Researcher: The target is a PH domain-containing protein from Bifidobacterium: MAKRPQPAPDAIYTCDRFRNHAFGEVRLYRNRLETDITTTYLHRYKKTDVYQVSDLQGVTIKKRNVTWKRSALRSFTLPFKKAEDAQEFYNAVNSL

The starting antibody Fv, numbered sequentially along each chain, is: VH: QVQLQESGPGLVKPSQTLSLTCSFSGFSLSTLAMGVGWIRQPSGKGLEWLAYIYGNDFIRYNPSLKSRLTISKDTSKNQVSLKITSVTAADTAVYFCARNFFTSFAYWGQGTLVTVSS VL: DIQMTQSTSSLSASVGDRVTITCRASQRIKNRLAWYQQKPGKAVKLLIYYASNLQSGVPSRFSGSGSGTDYTLTISSLQQEDFATYFCQQSNGYPYTFGQGTKLEIK

A model of the two together, with the target as the first chain:
């Protein structure tokens, strides 16, 4: 057992299939959404944005895009590669 | 309490159209993120996903059967219907409807047997 | 299509036993894996969703684990009511597909 322990994942939805390569994996938990963002060139800059479930109220779907407002003036869109992935995310968020 | 129940013809002759209805309670497809799917099980065999429909009219069919399947909803009646055209003996199965839940099916009906026989 | 294989079609066990049922996908499915229990004359019951999340109302003796292509359902102390057929289902690829089932029988 040389490897350090890995915590069991408790995500209720994950996806890494997006039309924009700057998006890495997104992970939905019962209390939060984590989104991995990378730069397009050689992956030199990476961060994880965290949204509380309260920030995900009023989520809308149009084909392969799922959008919510971050503030009165800003919105955030996940550009899913597959419509099924978008629909499943939309269902998961609206089940919380 | 979520409940689903399938109804169907019991016996259908080959080449005819099989029509199934799922009647449910405890949720509504007026909630656009709610969905209902159809799954079948031939006797002594595994489960096969057929289709689903969501309240926002998102629909998907199993590609191997897509040309023969039509799913529809009647939100006011809390019903989802499935039609399968040009049936053969291979369509003999127990048919289930179920409510979608995350990427799975949390609540199932008890199933209805459909036999395709001359 | 993603094929789901349950290598054991039938398994005998006694009340109190720890039981493990396995499921293998033909490609990586990114934890998009559910476990179901089926008994004759009863509605199918969801046990585990997204590989390891216990569905509400399911006893804590049930657990799910695994990643990549290999997934496991564990019953930590088998009860009389747990004798049933167990299916896995993937939702990573279209169409959704199920394993062929593992029948758990009393020894």
């Amino acid at each position: 057992m040389a490897k350090r322990p890995q915590p069991a994942p408790d995500a209720i939805y994950t996806c890494d299939r997006f039309r924009n390569h700057a998006f890495g994996e997104v992970r939905l938990y019962r209390n939060r959404l984590e989104t991995d963002i990378t730069t397009t060139y050689l992956h030199r800059y990476k961060k994880t944005d965290v949204y509380q479930v309260s920030d995900l109220q009023g989520v809308t779907i149009k084909k392969r895009n799922v959008t919510w407002k971050r503030s009165a003036l800003r919105s955030f869109t996940l550009p899913f590669k597959k419509a099924e992935d978008a629909q499943e995310f939309y269902n998961a968020v609206n089940s919380l | 309490q979520v409940q689903l129940q399938e109804s169907g013809p019991g016996l259908v002759k080959p080449s005819q159209t099989l029509s199934l209805t799922c009647s449910f309670s405890g949720f509504s497809l007026s909630t656009l993120a709610m969905g209902v799917g159809w799954i079948r099980q031939p006797s002594g065999k595994g489960l096969e996903w057929l289709a689903y429909i969501y309240g926002n009219d998102f629909i998907r069919y199993n590609p191997s059967l897509k040309s023969r399947l039509t799913i529809s909803k009647d939100t006011s009646k809390n019903q989802v219907s499935l039609k399968i055209t040009s049936v053969t003996a291979a369509d003999t199965a127990v048919y289930f409807c179920a409510r979608n839940f995350f990427t799975s099916f949390a609540y199932w009906g008890q199933g209805t047997l459909v036999t395709v026989s001359s | 299509d993603i094929q789901m294989t349950q290598s054991t079609s039938s398994l005998s066990a006694s009340v109190g036993d720890r039981v493990t049922i396995t499921c293998r996908a033909s490609q990586r499915i990114k934890n998009r894996l559910a476990w179901y229990q089926q008994k004759p004359g009863k509605a199918v019951k969801l046990l585990i969703y997204y590989a390891s999340n216990l569905q509400s109302g399911v006893p804590s003796r049930f657990s799910g684990s695994g990643s990549g292509t290999d997934y496991t359902l564990t019953i930590s102390s088998l009860q009389q009511e747990d004798f049933a057929t167990y299916f896995c289902q993937q939702s990573n690829g279209y169409p959704y597909t199920f394993g062929q089932g593992t029948k758990l029988e009393i020894k």

Modeller: All structures here, and all verdicts on binding, are computed rather than measured.

Researcher: What does the first candidate, VL S91R, do?

Modeller: VL S91, in CDR-L3, only grazes target E88. The substitution is predicted to weaken binding, and no reliable pose emerges. Arginine could in principle pair with the glutamate, so the site may lack room for it.

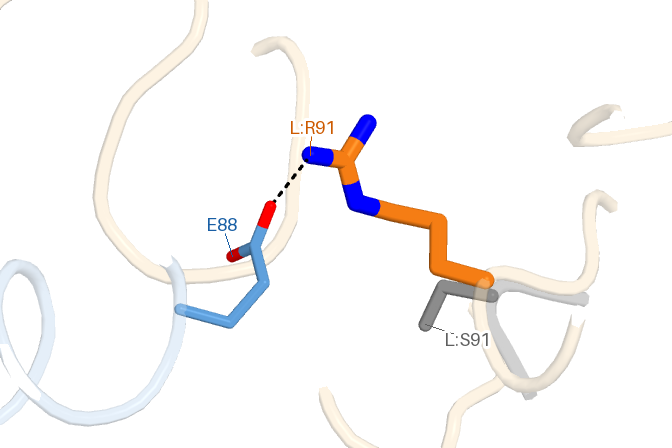
VL S91R beside target E88, with the old side chain gray, the new one orange and the target blue. In every panel, a dashed line is a polar contact in that particular model; the discussion ignores those that don't recur across predictions.

Researcher: And VH Y54F with VL K30F+S91I?

Modeller: VH Y54 rests against target Q87 and N91, VL K30 forms a salt bridge with target D16, and VL S91 borders target E88. The modelled interaction gets weaker, with no dependable geometry. Crowding at VL 91 may recur, but these substitutions cannot be judged separately.

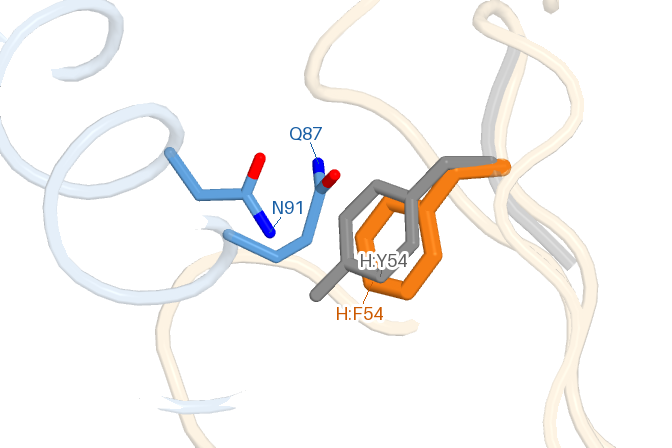
VH Y54F with target Q87 and N91.

Researcher: What about VL S91D, at that same serine next to target E88?

Modeller: This candidate is much less likely to bind, by the model. Its contacts are unresolved, but aspartate probably repels the glutamate. Taken together, the variants suggest that VL 91 suits a small, uncharged residue.

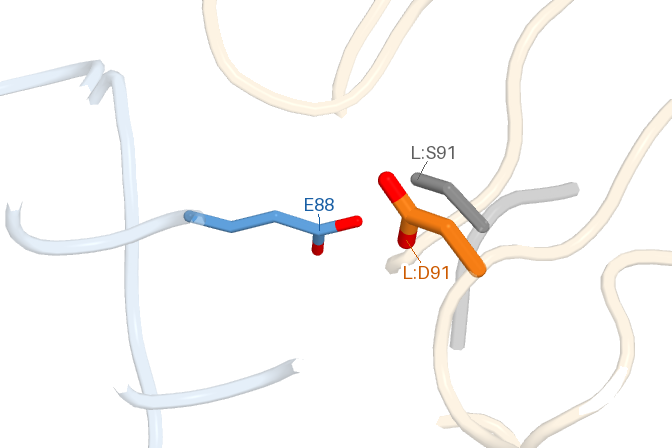
VL S91D next to target E88.

Researcher: How does VH Y52E fare?

Modeller: VH Y52, in CDR-H2, makes marginal contact with target E84. Glutamate is expected to reduce affinity sharply. The complex cannot be placed with confidence, though exchanging an aromatic ring for a negative charge beside an acidic helix is a plausible cause.

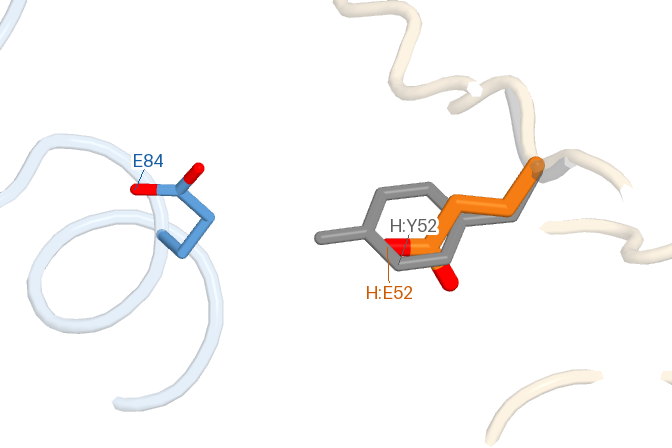
VH Y52E laid onto the parent's pose, near target E84.

Researcher: Suppose VH Y52R comes with VL R32K+Y49F?

Modeller: VH Y52 brushes target E84. VL R32 forms salt bridges with target D85 and E88 and hydrogen-bonds to the target T14 backbone. VL Y49, in the framework, lies against target I12 and hydrogen-bonds to target R30. Predicted binding becomes far weaker, without a trustworthy pose. Lysine lacks arginine's broad hydrogen-bonding group and phenylalanine lacks tyrosine's hydroxyl, but any of the three substitutions could be responsible.

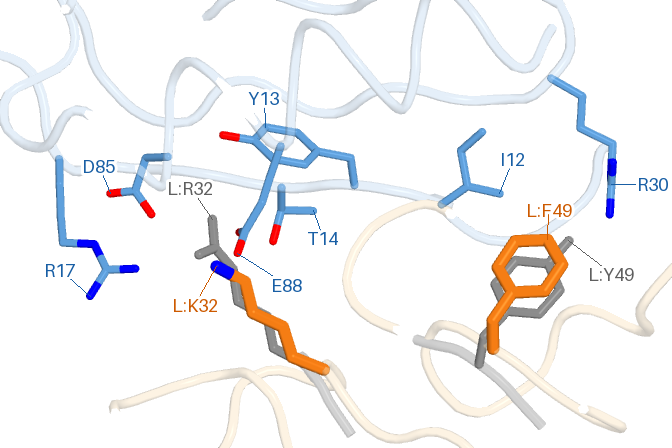
VL R32K+Y49F with target I12, Y13, T14, R17, R30, D85 and E88.

Researcher: What happens with VH R60H?

Modeller: VH R60, in CDR-H2, lies along target E84 and forms a salt bridge with it. The modelled interaction gets much weaker, and histidine's placement is uncertain. Its rigid ring may fit poorly here, so this does not establish that the salt bridge is required.

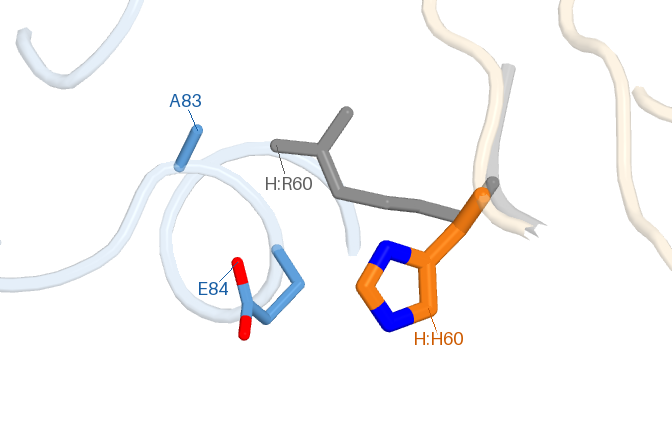
VH R60H beside target A83 and E84.

Researcher: And VH Y54F with VL Y49T+Y94W?

Modeller: VH Y54 meets target Q87 and N91, VL Y49 meets target I12 and R30, and VL Y94 leans on target E84. Replacing these tyrosines is expected to reduce affinity greatly, and no credible pose results. Lost hydroxyl contacts or tryptophan's bulk might contribute. The starting Fv remains the parent sequence.

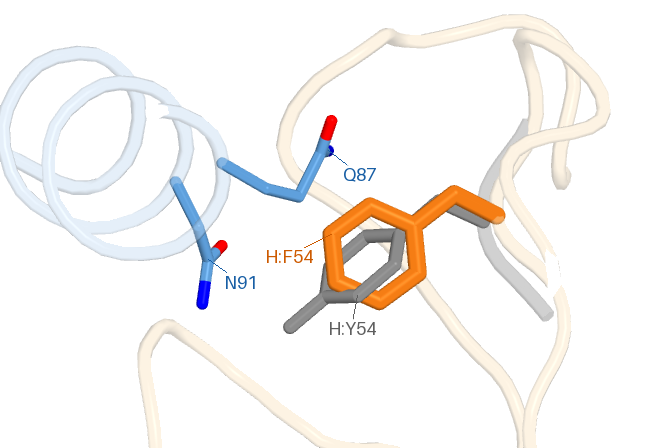
VH Y54F superimposed on the parent's pose, with target Q87 and N91.

Researcher: What does VH N100V do?

Modeller: VH N100, in CDR-H3, has no persistent contact with the target. The substitution is predicted to strengthen binding and enters the parent sequence. Valine makes no lasting contact either, so the contacts do not explain the gain. It might help shape the loop.

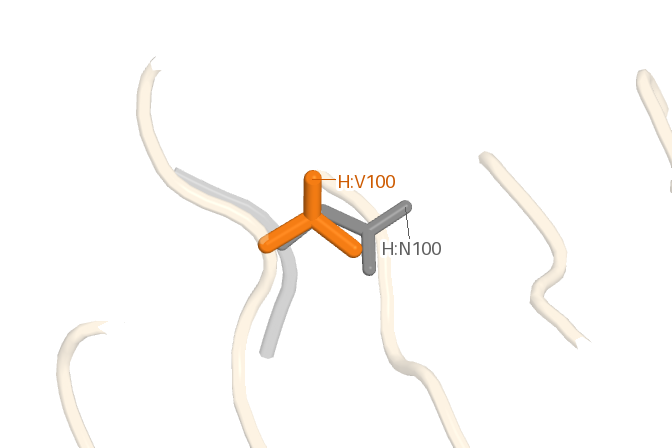
VH N100V, with no target residue close enough to draw.

Researcher: On that background, what about VL K30S?

Modeller: VL K30, in CDR-L1, pairs with target D16 but also sits near the positive target R17. Predicted binding is about the same, so lysine stays. Serine only skims target T14. Losing an attraction and a repulsion together may roughly cancel out.

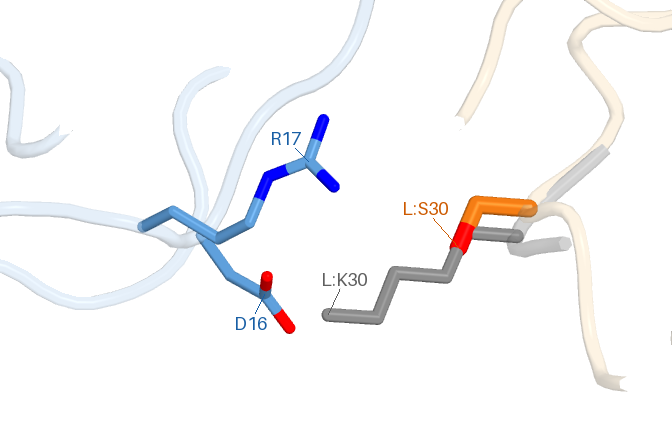
VL K30S with target D16 and R17.

Researcher: How about VH F102I?

Modeller: VH F102, in CDR-H3, sits against target I12, A92 and S95. Isoleucine is expected to enhance affinity greatly, and this candidate becomes the parent sequence. VH I102 keeps those contacts and makes a backbone hydrogen bond to target N91, while VH F101 now reaches target S95. Phenylalanine also makes that bond in the starting Fv, so the likelier explanation is that a branched aliphatic side chain fits this largely nonpolar patch better.

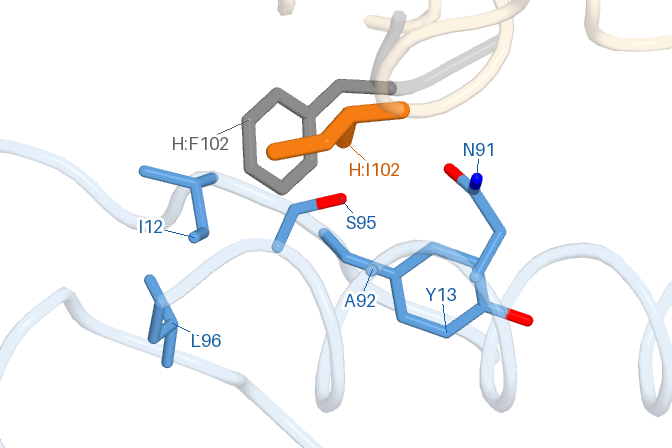
VH F102I among target I12, Y13, N91, A92, S95 and L96.

Researcher: What comes of VH Y52R+Y54R with VL Y96D?

Modeller: VH Y52 lightly touches target E84 and E88, VH Y54 covers target Q87 and N91, and VL Y96 hydrogen-bonds to target E88. By the model, this candidate is far less likely to bind and has no settled pose. Aspartate may repel target E88, and the arginines may replace aromatic packing poorly, but neither effect is isolated.

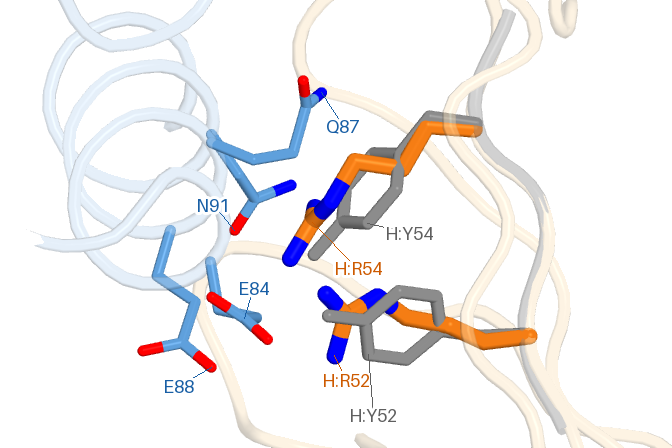
VH Y52R+Y54R laid onto the parent's pose, with target E84, Q87, E88 and N91.

Researcher: And VH T31N?

Modeller: VH T31, in CDR-H1, does not engage the target consistently. The modelled interaction is essentially unchanged, and the parent sequence keeps threonine. Asparagine does hydrogen-bond to target N94, but that bond may merely replace similar ones to water.

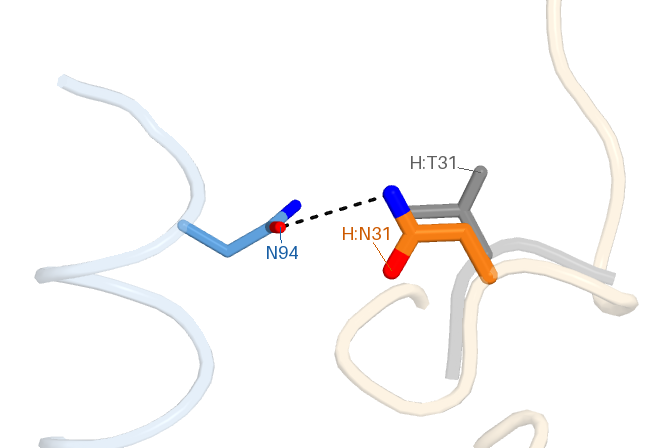
VH T31N near target N94.

Researcher: What about VH R60N with VL Y50H+Y94L?

Modeller: VH R60 has its salt bridge to target E84. VL Y50, in CDR-L2, lies across target I12, Y13 and T14, hydrogen-bonding to T14's side chain and backbone. VL Y94 contacts target E84 and, in this parent, hydrogen-bonds to target E88. The combination is predicted to strengthen binding, so all three substitutions are carried forward.

VL H50 preserves the tyrosine's contacts and adds a hydrogen bond to the target A11 backbone. VL L94 still meets target E84 but loses the bond to E88, and VH N60 scarcely reaches target E84. Elsewhere, VL K30 gains packing against target D16, and VH I102 loses contact with target S95. Histidine's compact polar ring may suit the strand, though no single substitution can take the credit. The VH 60 salt bridge appears dispensable in this setting.

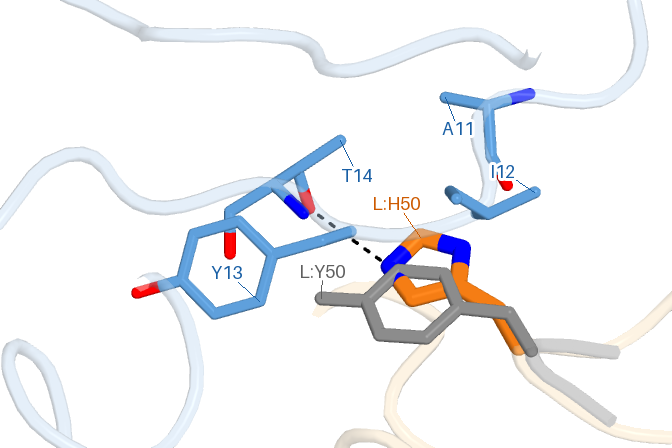
VL Y50H along target A11, I12, Y13 and T14.

Researcher: How does VH Y54Q+T103N with VL R32M compare?

Modeller: VH Y54 rests on target Q87 and VH T103 on target E88, while VL R32 bonds to target D85 and the T14 backbone. The modelled interaction gets far weaker, so the parent sequence stands. No clear pose is available, and the effects are entangled, but methionine cannot reproduce arginine's salt bridge, which may be part of the cost.

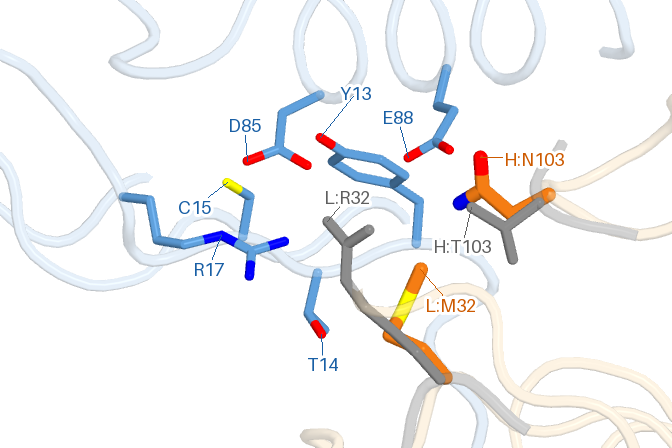
VL R32M and VH T103N overlaid on the parent's pose, with target Y13, T14, C15, R17, D85 and E88.

Researcher: And VH I102F with VL N53S+L94Y?

Modeller: VH I102 now contacts target I12, Y13 and A92, with its backbone bond to target N91. VL N53 hydrogen-bonds to the target A11 backbone, and VL L94 touches target E84. This candidate is expected to reduce affinity and is set aside.

VH F102 keeps the backbone bond but trades target Y13 for S95. VL S53 retains the bond to target A11, and VL Y94 regains one to target E88. VL H50 also settles against target A11, and VL S52 switches from target D10 to the P9 backbone. A poorer fit of phenylalanine would agree with the earlier VH 102 result, although the VL substitutions may matter too.

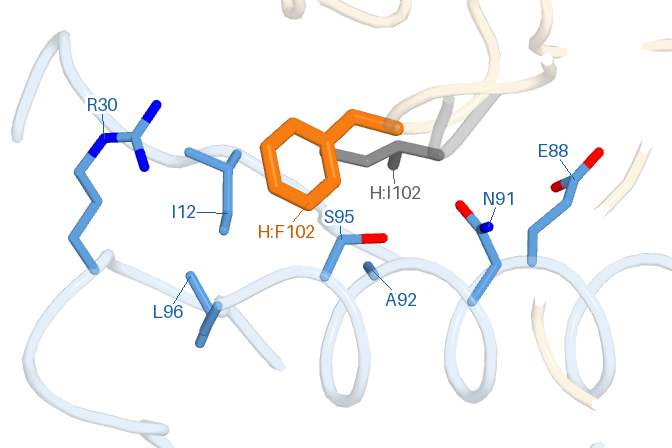
VH I102F with target I12, R30, E88, N91, A92, S95 and L96.

Researcher: What does VL S52N change?

Modeller: VL S52, in CDR-L2, hydrogen-bonds to target D10. Expected affinity stays about level, and serine is retained. Asparagine instead lies against target P9 and bonds to its backbone, apparently an even exchange along this loop.

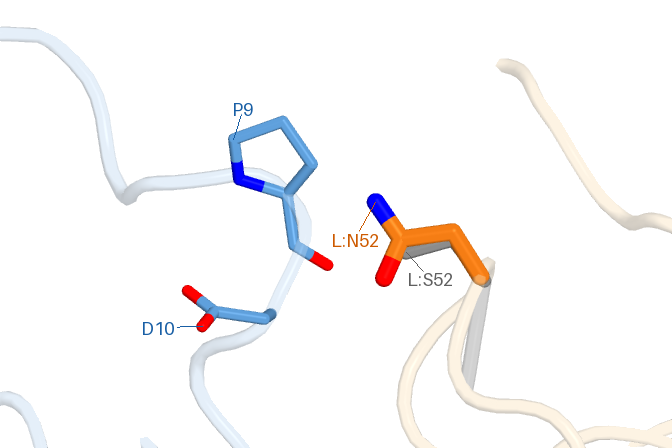
VL S52N beside target P9 and D10.

Researcher: And VL N92L?

Modeller: VL N92, in CDR-L3, hydrogen-bonds to target R17 through both backbone and side chain. Binding is predicted to remain similar, so asparagine stays. Leucine keeps the backbone bond and rests against target R17, while VL S52 again shifts from target D10 to the P9 backbone. The new packing may offset the lost side-chain bond.

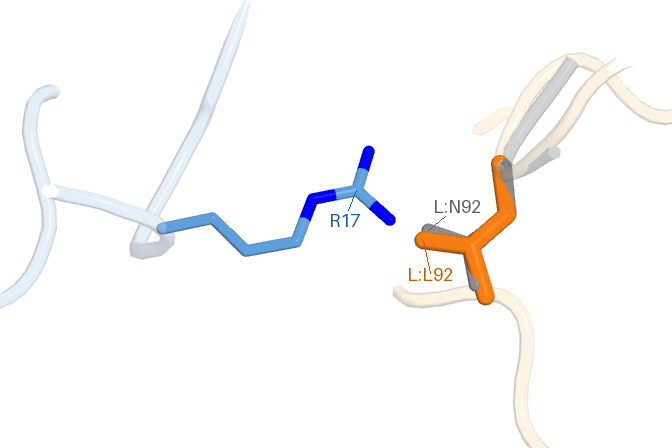
VL N92L next to target R17.

Researcher: Which candidate is best overall?

Modeller: The one carrying VH R60N+N100V+F102I and VL Y50H+Y94L, which has a confidently modelled interface and is predicted to bind far more strongly than the starting Fv: VH: QVQLQESGPGLVKPSQTLSLTCSFSGFSLSTLAMGVGWIRQPSGKGLEWLAYIYGNDFINYNPSLKSRLTISKDTSKNQVSLKITSVTAADTAVYFCARVFITSFAYWGQGTLVTVSS VL: DIQMTQSTSSLSASVGDRVTITCRASQRIKNRLAWYQQKPGKAVKLLIYHASNLQSGVPSRFSGSGSGTDYTLTISSLQQEDFATYFCQQSNGLPYTFGQGTKLEIK

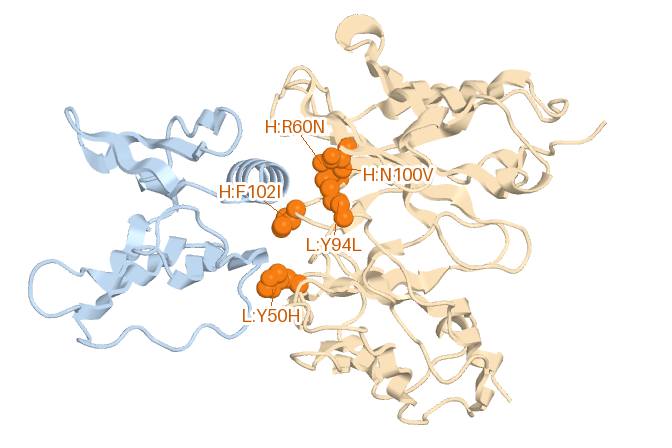
The whole final complex, with the target pale blue, the binder pale orange and side chains that differ from the start as orange spheres.

Researcher: So what does this target want from a binder?

Modeller: The predictions favor a branched hydrophobic residue at VH 102, between target I12 and A92, where isoleucine gives the clearest single gain. They also favor valine at VH 100, without direct contact. The target strand around T14 is held by hydrogen bonds from VL H50 and R32, with R32 also pairing with target D85, and VL Y49 spans target I12 and R30. On the target helix, the favored design places aromatic VH Y54 and F58 against Q87, small VH A33 against Y90 and N94, VL L94 against E84, and VH T103 and the VL Y96 hydroxyl against E88. Those assignments rest on modelled contacts and, at most, combined substitutions.

VH 31 and VL 30, 52 and 92 appear to tolerate some change. The predictions argue against acidic residues at VH 52 or VL 91, facing target E84 and E88, against bulk at VL 91, and against histidine at VH 60. They also counsel caution at VH Y54, VL R32 and VL Y49, since every combination that replaces one of them weakens the modelled interaction.